Engineer: The target is a bacterial Crp/Fnr family transcriptional regulator.

Target sequence: MPPNPSPEPPDHETDRSPQRPFLSPQEREAINRGRWFAALTPSLRHDIFRLGRVTRYTHGQLIVEQGELAQDWFSCASGAIRFRRTTPSGKQVTLAYVEPGIWVGEAEVLHRGPNTYDAHAHGPTTVLSVAEGVFRQLLRQHPEFGEALLTLQARRMRYLYWMMEDMATLPLRARLAKQLLHVLRRFGERAAVPGQRGPIGLSLVQDELAQLLGGSRQRINVELKWMEREGIIGIHQRNIVVYQQDQLEALAQQEGPDGRS

Starting nanobody, numbered sequentially along its chain: QWQLVESGGGLVQAGGSLRLSCTASGFSIRVYVMAWYRQTAGNEREWVAFITSRGSLQYAKSVKGRFTISRDNAKNTVYLQMNSLKPEDTAVYYCATIDPFDFINEYDHWGQGTPVTVSS

Structure prediction before any mutation:
């Protein structure tokens, strides 16, 4: 029997619809471009879109609160989601910025325990959410879903081990250089081919870098000023421009012009 | 934009050697973990070896002592030297970049693969 045709195709609405039930075409494409999601069967992907709920957030709005019971499996469809912990001492540590097409929350939903992170919108952000009940329905109805989730978690655990090695063995300067290169790759306005020198602009705040890297704002600023004096970057209020990408790459490997290699 | 192109596969007799190459274009491999995977018919891809940006190496148990991964950042190329080949090494070999910058997002890229056949 054919499915019920009740759901209307989504249409992108302009500035008057802050709570829309459907993704825009661009938001849907961002989800579909996620490689883990794209590798799911067509029927599972269809059901995720059909059964999911769309919510739009403004910058800084809370999506998930640390300590509350986990209720949703969710993805960024537009914007970014800041994952952050508050330690018992009250210090805030940013764990990741979740990018469009990336799915999170499954570990907490499966565990049925409290959220271990806060999630906030970073800029205007659209989230596709799947409630726990629907998530478990999908697990039952799609035999491949559980294995896909295990594969995702195994990959993430492997990457976490390598990140832990970097934190244990790389100085802050190298870790900062890796962070800057990563942001350039993902968010910088692309004006130069890799391996060529040229300015690439970043919009970052020093406090965000400190929270990502587990360093103080002061230590981050010392390293950024050193890179600026070396001509590797330019700092303009909250805008970092990379002039010497090859030198930044050398720093990321603990090589380059710091005078100690 | 980002491309990885494998080469050097082919037919070889058991006990023989092959050298696979993977050349990157559109980006520098210098800061990335580079890896080789392989896939036999009807199976999922399996890890073979990786080399970190700092030169640390790791191998799957089935190939350790026979295979050597290396990188040439100046040529933007990663190699897999395969010695003492066995029929069980028959597979399509894939080069990948792995970016462990964070554990959440998807930063890996894959080549199209190069087939290797080891005849008995």
């Amino acid at each position: 029997m054919p499915p019920n045709p009740s759901p209307e195709p989504p249409d992108h609405e302009t500035d008057r619809s802050p709570q829309r039930p459907f993704l825009s075409p661009q938001e849907r494409e961002a989800i579909n471009r996620g490689r883990w999601f794209a590798a799911l069967t067509p029927s599972l992907r269809h059901d995720i879109f059909r059964l999911g709920r769309v919510t739009r957030y403004t910058h800084g709005q809370l999506i998930v609160e640390q300590g509350e019971l986990a209720q949703d499996w969710f993805s960024c469809a537009s914007g970014a989601i800041r994952f952050r912990r508050t330690t018992p001492s009250g210090k805030q540590v940013t764990l990741a910025y979740v990018e469009p097409g990336i799915w999170v929350g499954e570990a907490e939903v499966l565990h049925r325990g409290p959220n271990t992170y806060d999630a906030h919108a970073h800029g205007p952000t659209t989230v596709l959410s799947v409630a726990e009940g629907v998530f478990r329905q999908l697990l039952r109805q799609h035999p491949e879903f559980g294995e896909a989730l295990l594969t995702l978690q195994a990959r993430r655990m492997r990457y976490l081990y390598w990140m832990m090695e970097d934190m244990a063995t790389l100085p802050l300067r190298a870790r900062l250089a890796k962070q800057l290169l990563h942001v350039l790759r993902r968010f910088g306005e692309r004006a130069a081919v890799p391996g060529q020198r040229g300015p690439i602009g970043l919009s970052l705040v020093q406090d965000e870098l400190a929270q990502l890297l587990g360093g103080s704002r002061q230590r981050i600023n010392v390293e950024l000023k050193w890179m600026e004096r070396e001509g590797i970057i330019g700092i303009h209020q909250r805008n970092i421009v990379v002039y010497q990408q090859d030198q930044l790459e050398a720093l990321a490997q603990q090589e380059g012009p710091d005078g100690r290699s | 934009q980002w491309q990885l192109v494998e080469s050097g596969g082919g037919l070889v007799q058991a006990g023989g050697s092959l050298r696979l190459s993977c050349t990157a274009s559109g980006f520098s491999i210098r800061v990335y973990v580079m890896a080789w995977y392989r896939q036999t018919a009807g199976n999922e891809r399996e890890w073979v070896a990786f080399i970190t940006s700092r030169g640390s190496l790791q191998y799957a148990k089935s190939v350790k002592g026979r295979f050597t991964i290396s990188r040439d950042n100046a040529k933007n190329t990663v190699y897999l030297q395969m010695n003492s080949l066995k029929p069980e090494d028959t597979a399509v070999y894939y080069c990948a970049t792995i970016d462990p910058f964070d554990f959440i997002n998807e930063y890996d890229h894959w080549g199209q693969g190069t087939p290797v056949t080891v005849s008995s």

Analyst: The structures and binding effects discussed here, however plausible, are predictions rather than measurements.

Engineer: What do R30Q in the binder's CDR1 and I104S in CDR3 do together?

Analyst: Predicted binding is weaker, so the start remains the reference, our best design so far. R30 forms a salt bridge with target E255, and I104 rests against target A96 and R156. The variant has no reliable pose to show which substitution matters.

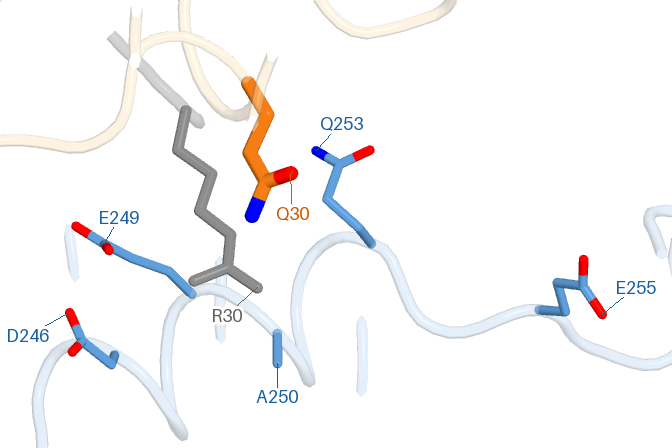
R30Q near target E249, Q253 and E255, with the old side chain gray, the new one orange and target residues blue. These views use one predicted model apiece and draw its polar contacts as dashes; the description keeps to bonds found in a majority of the models.

Engineer: And Y32Q alone, in CDR1?

Analyst: It is predicted to bind more weakly and is dropped. Y32 lies against target R185, so losing the ring may cost useful packing, but the variant's placement is uncertain.

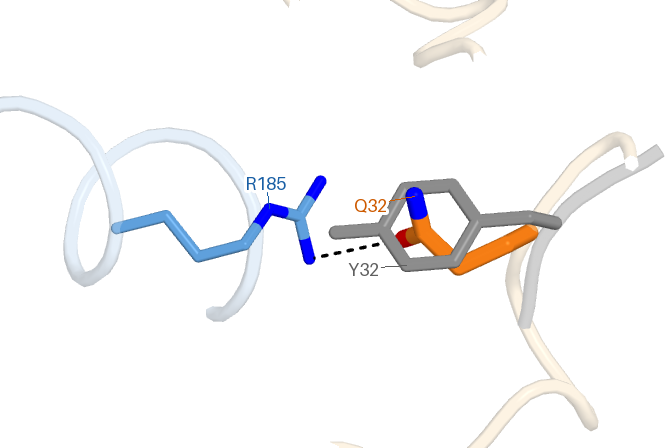
Y32Q beside target R185.

Engineer: How does the trial of F101Y with Y107H, both in CDR3, go?

Analyst: Predicted binding is stronger, making this the reference. Y101 keeps phenylalanine's contacts with the target's helical K178, Q179 and H182, reaches M163, and adds hydrogen bonds to D166 and, through its backbone, H182. H107 only grazes target E99, whereas tyrosine bonded to E99 and H182. Y101's hydroxyl plausibly helps, but neither substitution is tested alone.

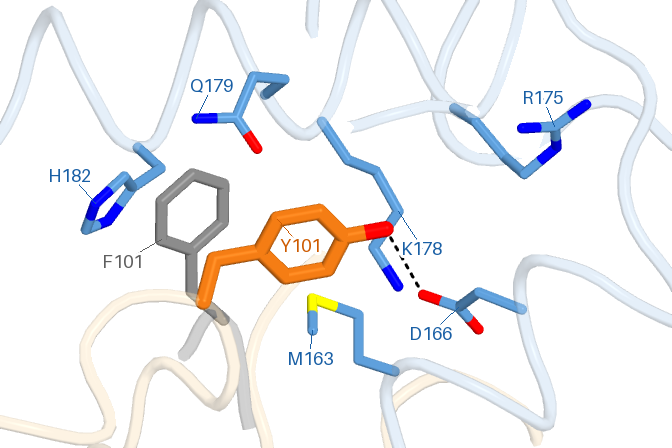
F101Y among target M163, D166, K178, Q179 and H182.

Engineer: What about F103W in the same loop?

Analyst: It is predicted to bind more tightly and joins the reference. Phenylalanine touches target Y159 and L160, and tryptophan only Y159, so local contacts don't explain the gain. Elsewhere, binder R54 gains salt bridges to target E165 and D166, which may contribute.

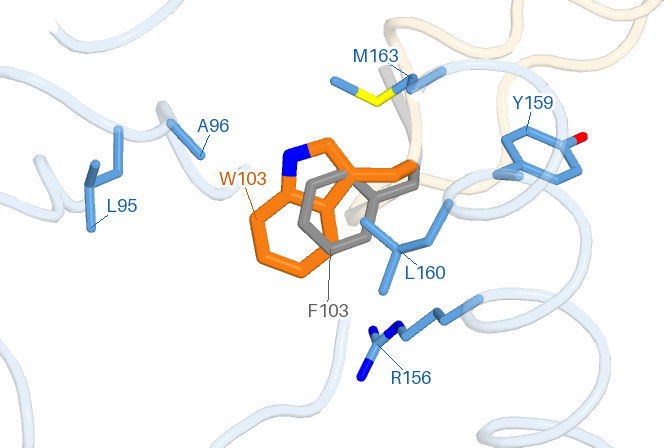
F103W near target Y159 and L160.

Engineer: Suppose Y32W is paired with D102Y in CDR3?

Analyst: Predicted binding weakens, and neither is kept. W32 turns a glancing contact with target R185 into packing against L181, H182 and R185, while Y102 touches target H182 as aspartate does. Removing a negative charge near target arginines may outweigh the extra packing.

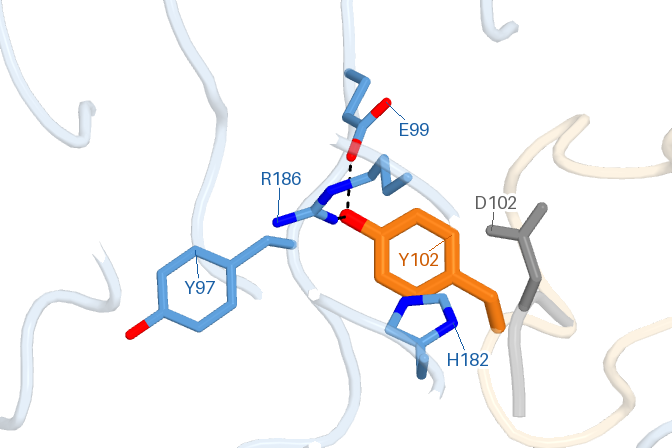
D102Y near target E99, H182 and R186.

Engineer: What comes of R30G with Q58E in CDR2?

Analyst: Predicted binding is far stronger, and both enter the reference. Glycine gives up arginine's packing and its salt bridge to target E255, but binder G26 and S28 gain hydrogen bonds to target Q245 and E249, respectively. Glycine may let CDR1 settle against that helix. Q58 only brushes target W162 and E58 makes no lasting contact, though its contribution cannot be excluded.

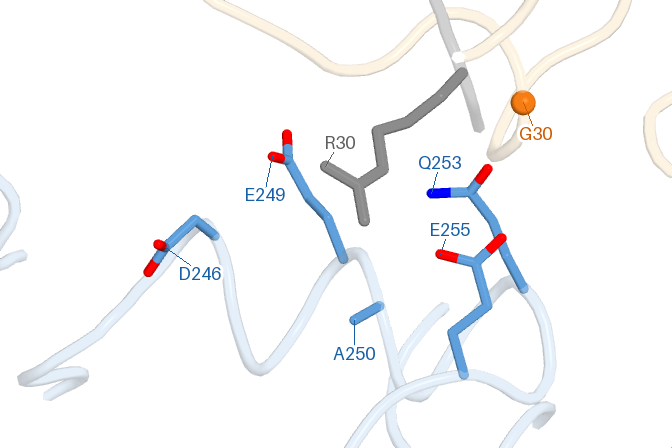
R30G beside target E249, Q253 and E255.

Engineer: How does I104W compare?

Analyst: Predicted binding is about the same, so isoleucine stays. Tryptophan keeps the contacts with target F83, A96, V98 and V104 and the backbone hydrogen bond to R156, and adds Y117. This hydrophobic patch seems to accept extra bulk without rewarding it.

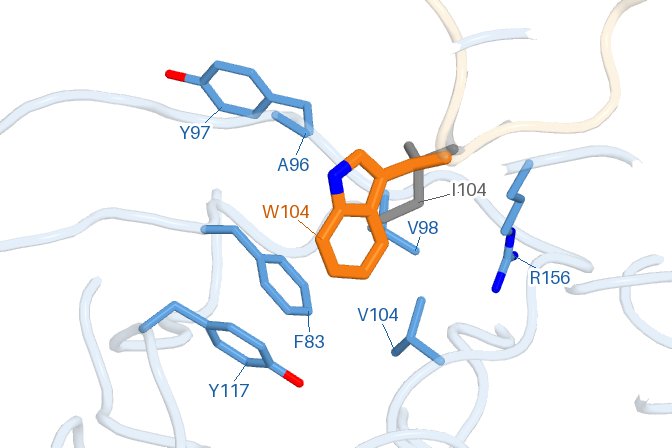
I104W among target F83, A96, V98, V104 and Y117.

Engineer: And G30R together with S53R in CDR2?

Analyst: The pair is predicted to bind more weakly and is set aside. R30 presses on target Q253, which glycine hardly reaches. R53 gains salt bridges to target D166 and E255, but replaces serine's hydrogen bond to K178 with a nearby like charge. Binder S28 and V31 also lose hydrogen bonds. Repulsion, a disturbed CDR1 or both could be responsible.

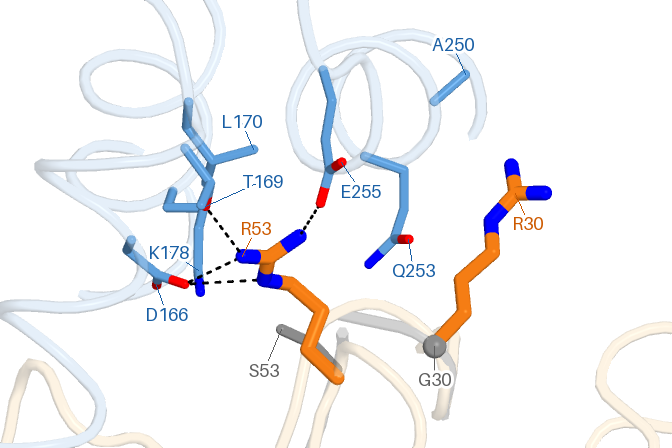
S53R and G30R near target D166, K178, Q253 and E255.

Engineer: What happens with S28Y and V31W in CDR1?

Analyst: Predicted binding is far weaker, so the reference stands. Y28 loses serine's hydrogen bonds to target E249, and binder G26 loses its bond to target Q245. W31 retains valine's partners, including target K178, L181 and A252. The larger rings may keep the loop from seating closely.

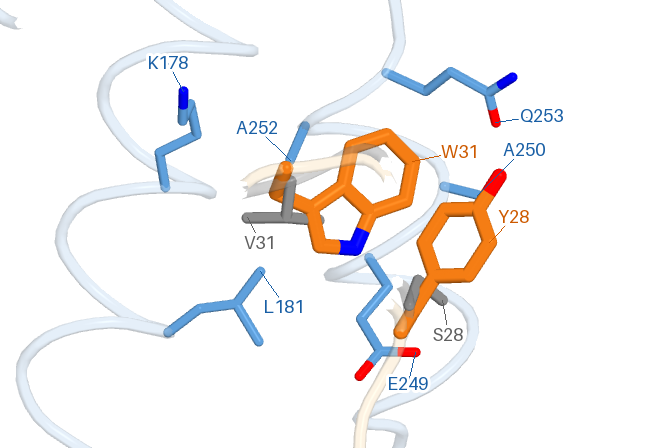
V31W and S28Y near target K178, L181, E249 and Q253.

Engineer: How about D99Y and N105G in CDR3?

Analyst: This variant is predicted to bind more weakly and is not kept. Y99 contacts target K178, Q179 and H182 but gives up aspartate's salt bridge to R185. G105 bonds through its backbone to target R155 but loses asparagine's hydrogen bonds to the backbone of Y97 and E99. Either loss could matter.

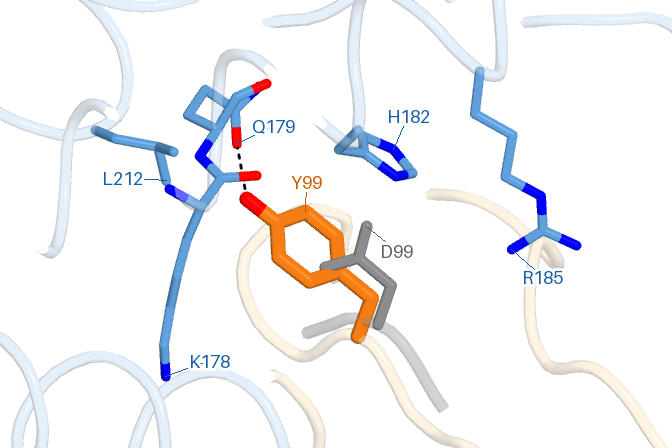
D99Y among target K178, Q179, H182 and R185.

Engineer: What does the trial of W103F with H107S show?

Analyst: Predicted binding is essentially unchanged, and the reference stays. F103 adds target L160 to the Y159 contact. S107 loses the hydrogen bonds that H107 makes to target E99 and R186 in this reference, while binder D102 gains a salt bridge to R186. Since tryptophan was favored earlier, opposing effects may cancel.

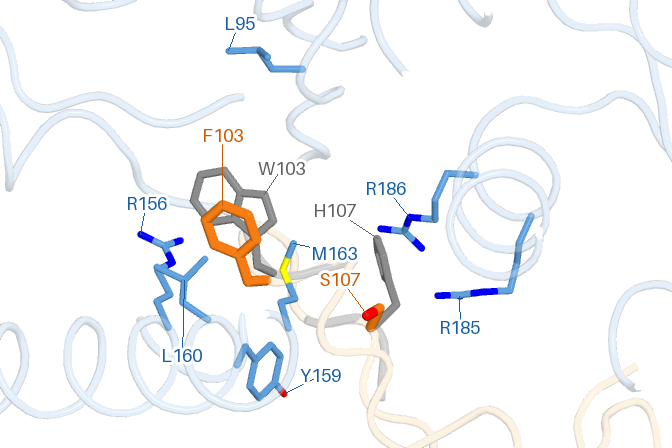
W103F and H107S near target Y159, L160, R185 and R186.

Engineer: And R54Y in CDR2 with N105M?

Analyst: Weaker binding is predicted, so neither carries forward. Y54 keeps much of arginine's contact but loses the hydrogen bond to target T169's backbone. M105 lies against target V98, E99 and I102, yet its side chain cannot donate asparagine's hydrogen bonds. Packing may be a poor substitute for those polar contacts.

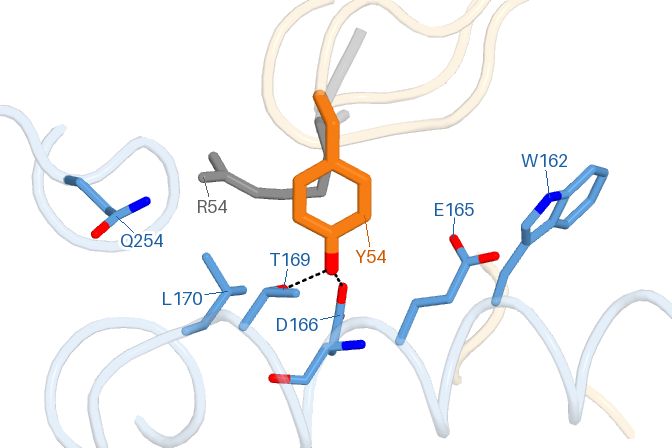
R54Y beside target E165, T169 and L170.

Engineer: What about T52K in CDR2 with N105W?

Analyst: Predicted binding is weaker, and both are dropped. K52 still touches target W162 and turns threonine's hydrogen bond with E165 into a salt bridge, while binder S56 loses its bond there. W105 reaches target R186 but forfeits the bonds to the Y97 and E99 backbone. Every N105 replacement shares that loss, suggesting it matters, though each comes with another substitution.

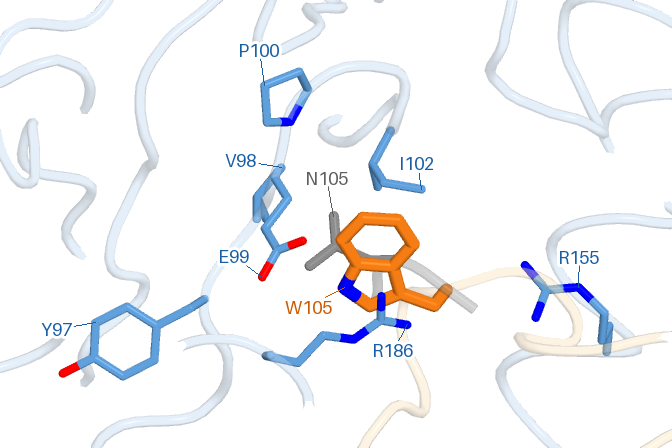
N105W near target Y97, E99, I102 and R186.

Engineer: How does I104Y fare?

Analyst: It is predicted to bind about as tightly as the reference, which stays. Tyrosine loses target F83 but keeps A96, V98, V104 and the backbone bond to R156, again suggesting a tolerant patch.

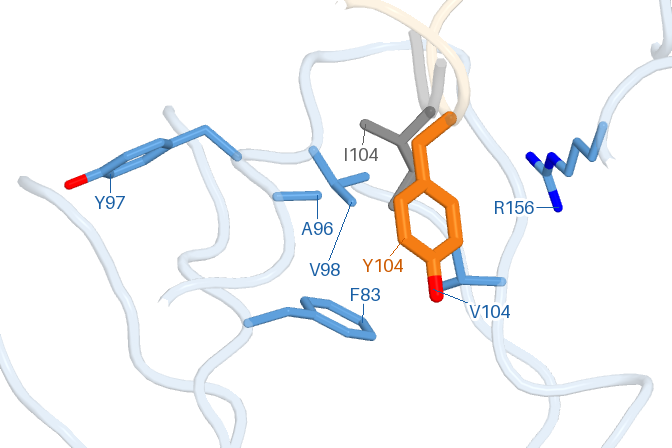
I104Y among target A96, V98, V104 and R156.

Engineer: And S28R?

Analyst: Predicted binding holds roughly level, and serine stays. Arginine loses the side-chain hydrogen bond to target E249 but preserves the packing and backbone bond. Serine's hydroxyl therefore looks replaceable.

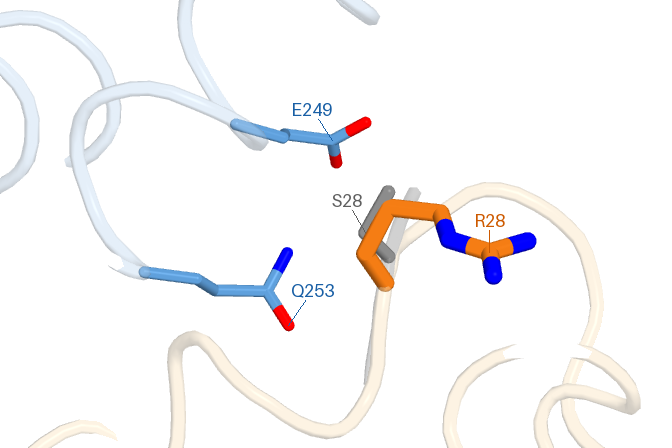
S28R beside target E249 and Q253.

Engineer: Which design ranks highest overall?

Analyst: The one carrying R30G, Q58E, F101Y, F103W and Y107H. It is predicted to bind far more tightly than the start, with a confidently modelled interface.

Its sequence: QWQLVESGGGLVQAGGSLRLSCTASGFSIGVYVMAWYRQTAGNEREWVAFITSRGSLEYAKSVKGRFTISRDNAKNTVYLQMNSLKPEDTAVYYCATIDPYDWINEHDHWGQGTPVTVSS

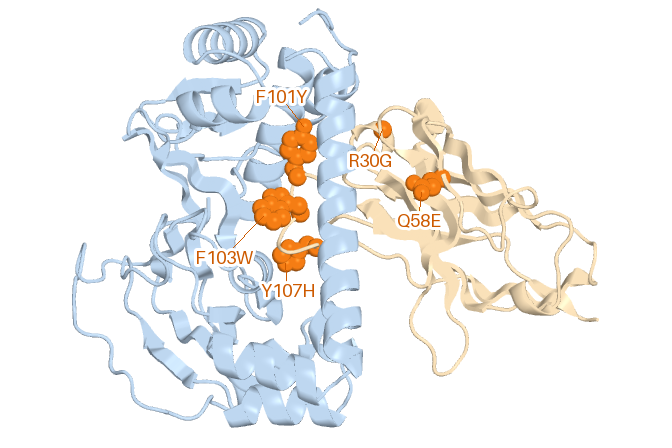
The final complex, with the target pale blue, the binder pale orange and side chains that differ from the start as orange spheres.

Engineer: What does this target want from a binder?

Analyst: The predictions favor a CDR3 that mixes packing with specific polar contacts: tyrosine at 101 reaching target D166, an aromatic at 103 against target Y159, and isoleucine or a large aromatic at 104 on the hydrophobic strands. Tryptophan beats phenylalanine at 103 when compared alone. Asparagine at 105 bonds to the target's backbone, while binder D99, E106 and D108 pair with target R185, R155 and R35.

In CDR1, they favor glycine at 30, alongside E58 in CDR2, with valine at 31 and backbone bonds to target Q245 and E249. In CDR2, F50 covers target W162, while polar T52, S53, R54 and S56 engage target E165, T169 and K178.

They disfavor glutamine at 32 and, from paired substitutions only, large rings at both 28 and 31, arginine at 53, removing the acids at 99 or 102, and replacing N105. Extra contacts alone do not reliably strengthen predicted binding.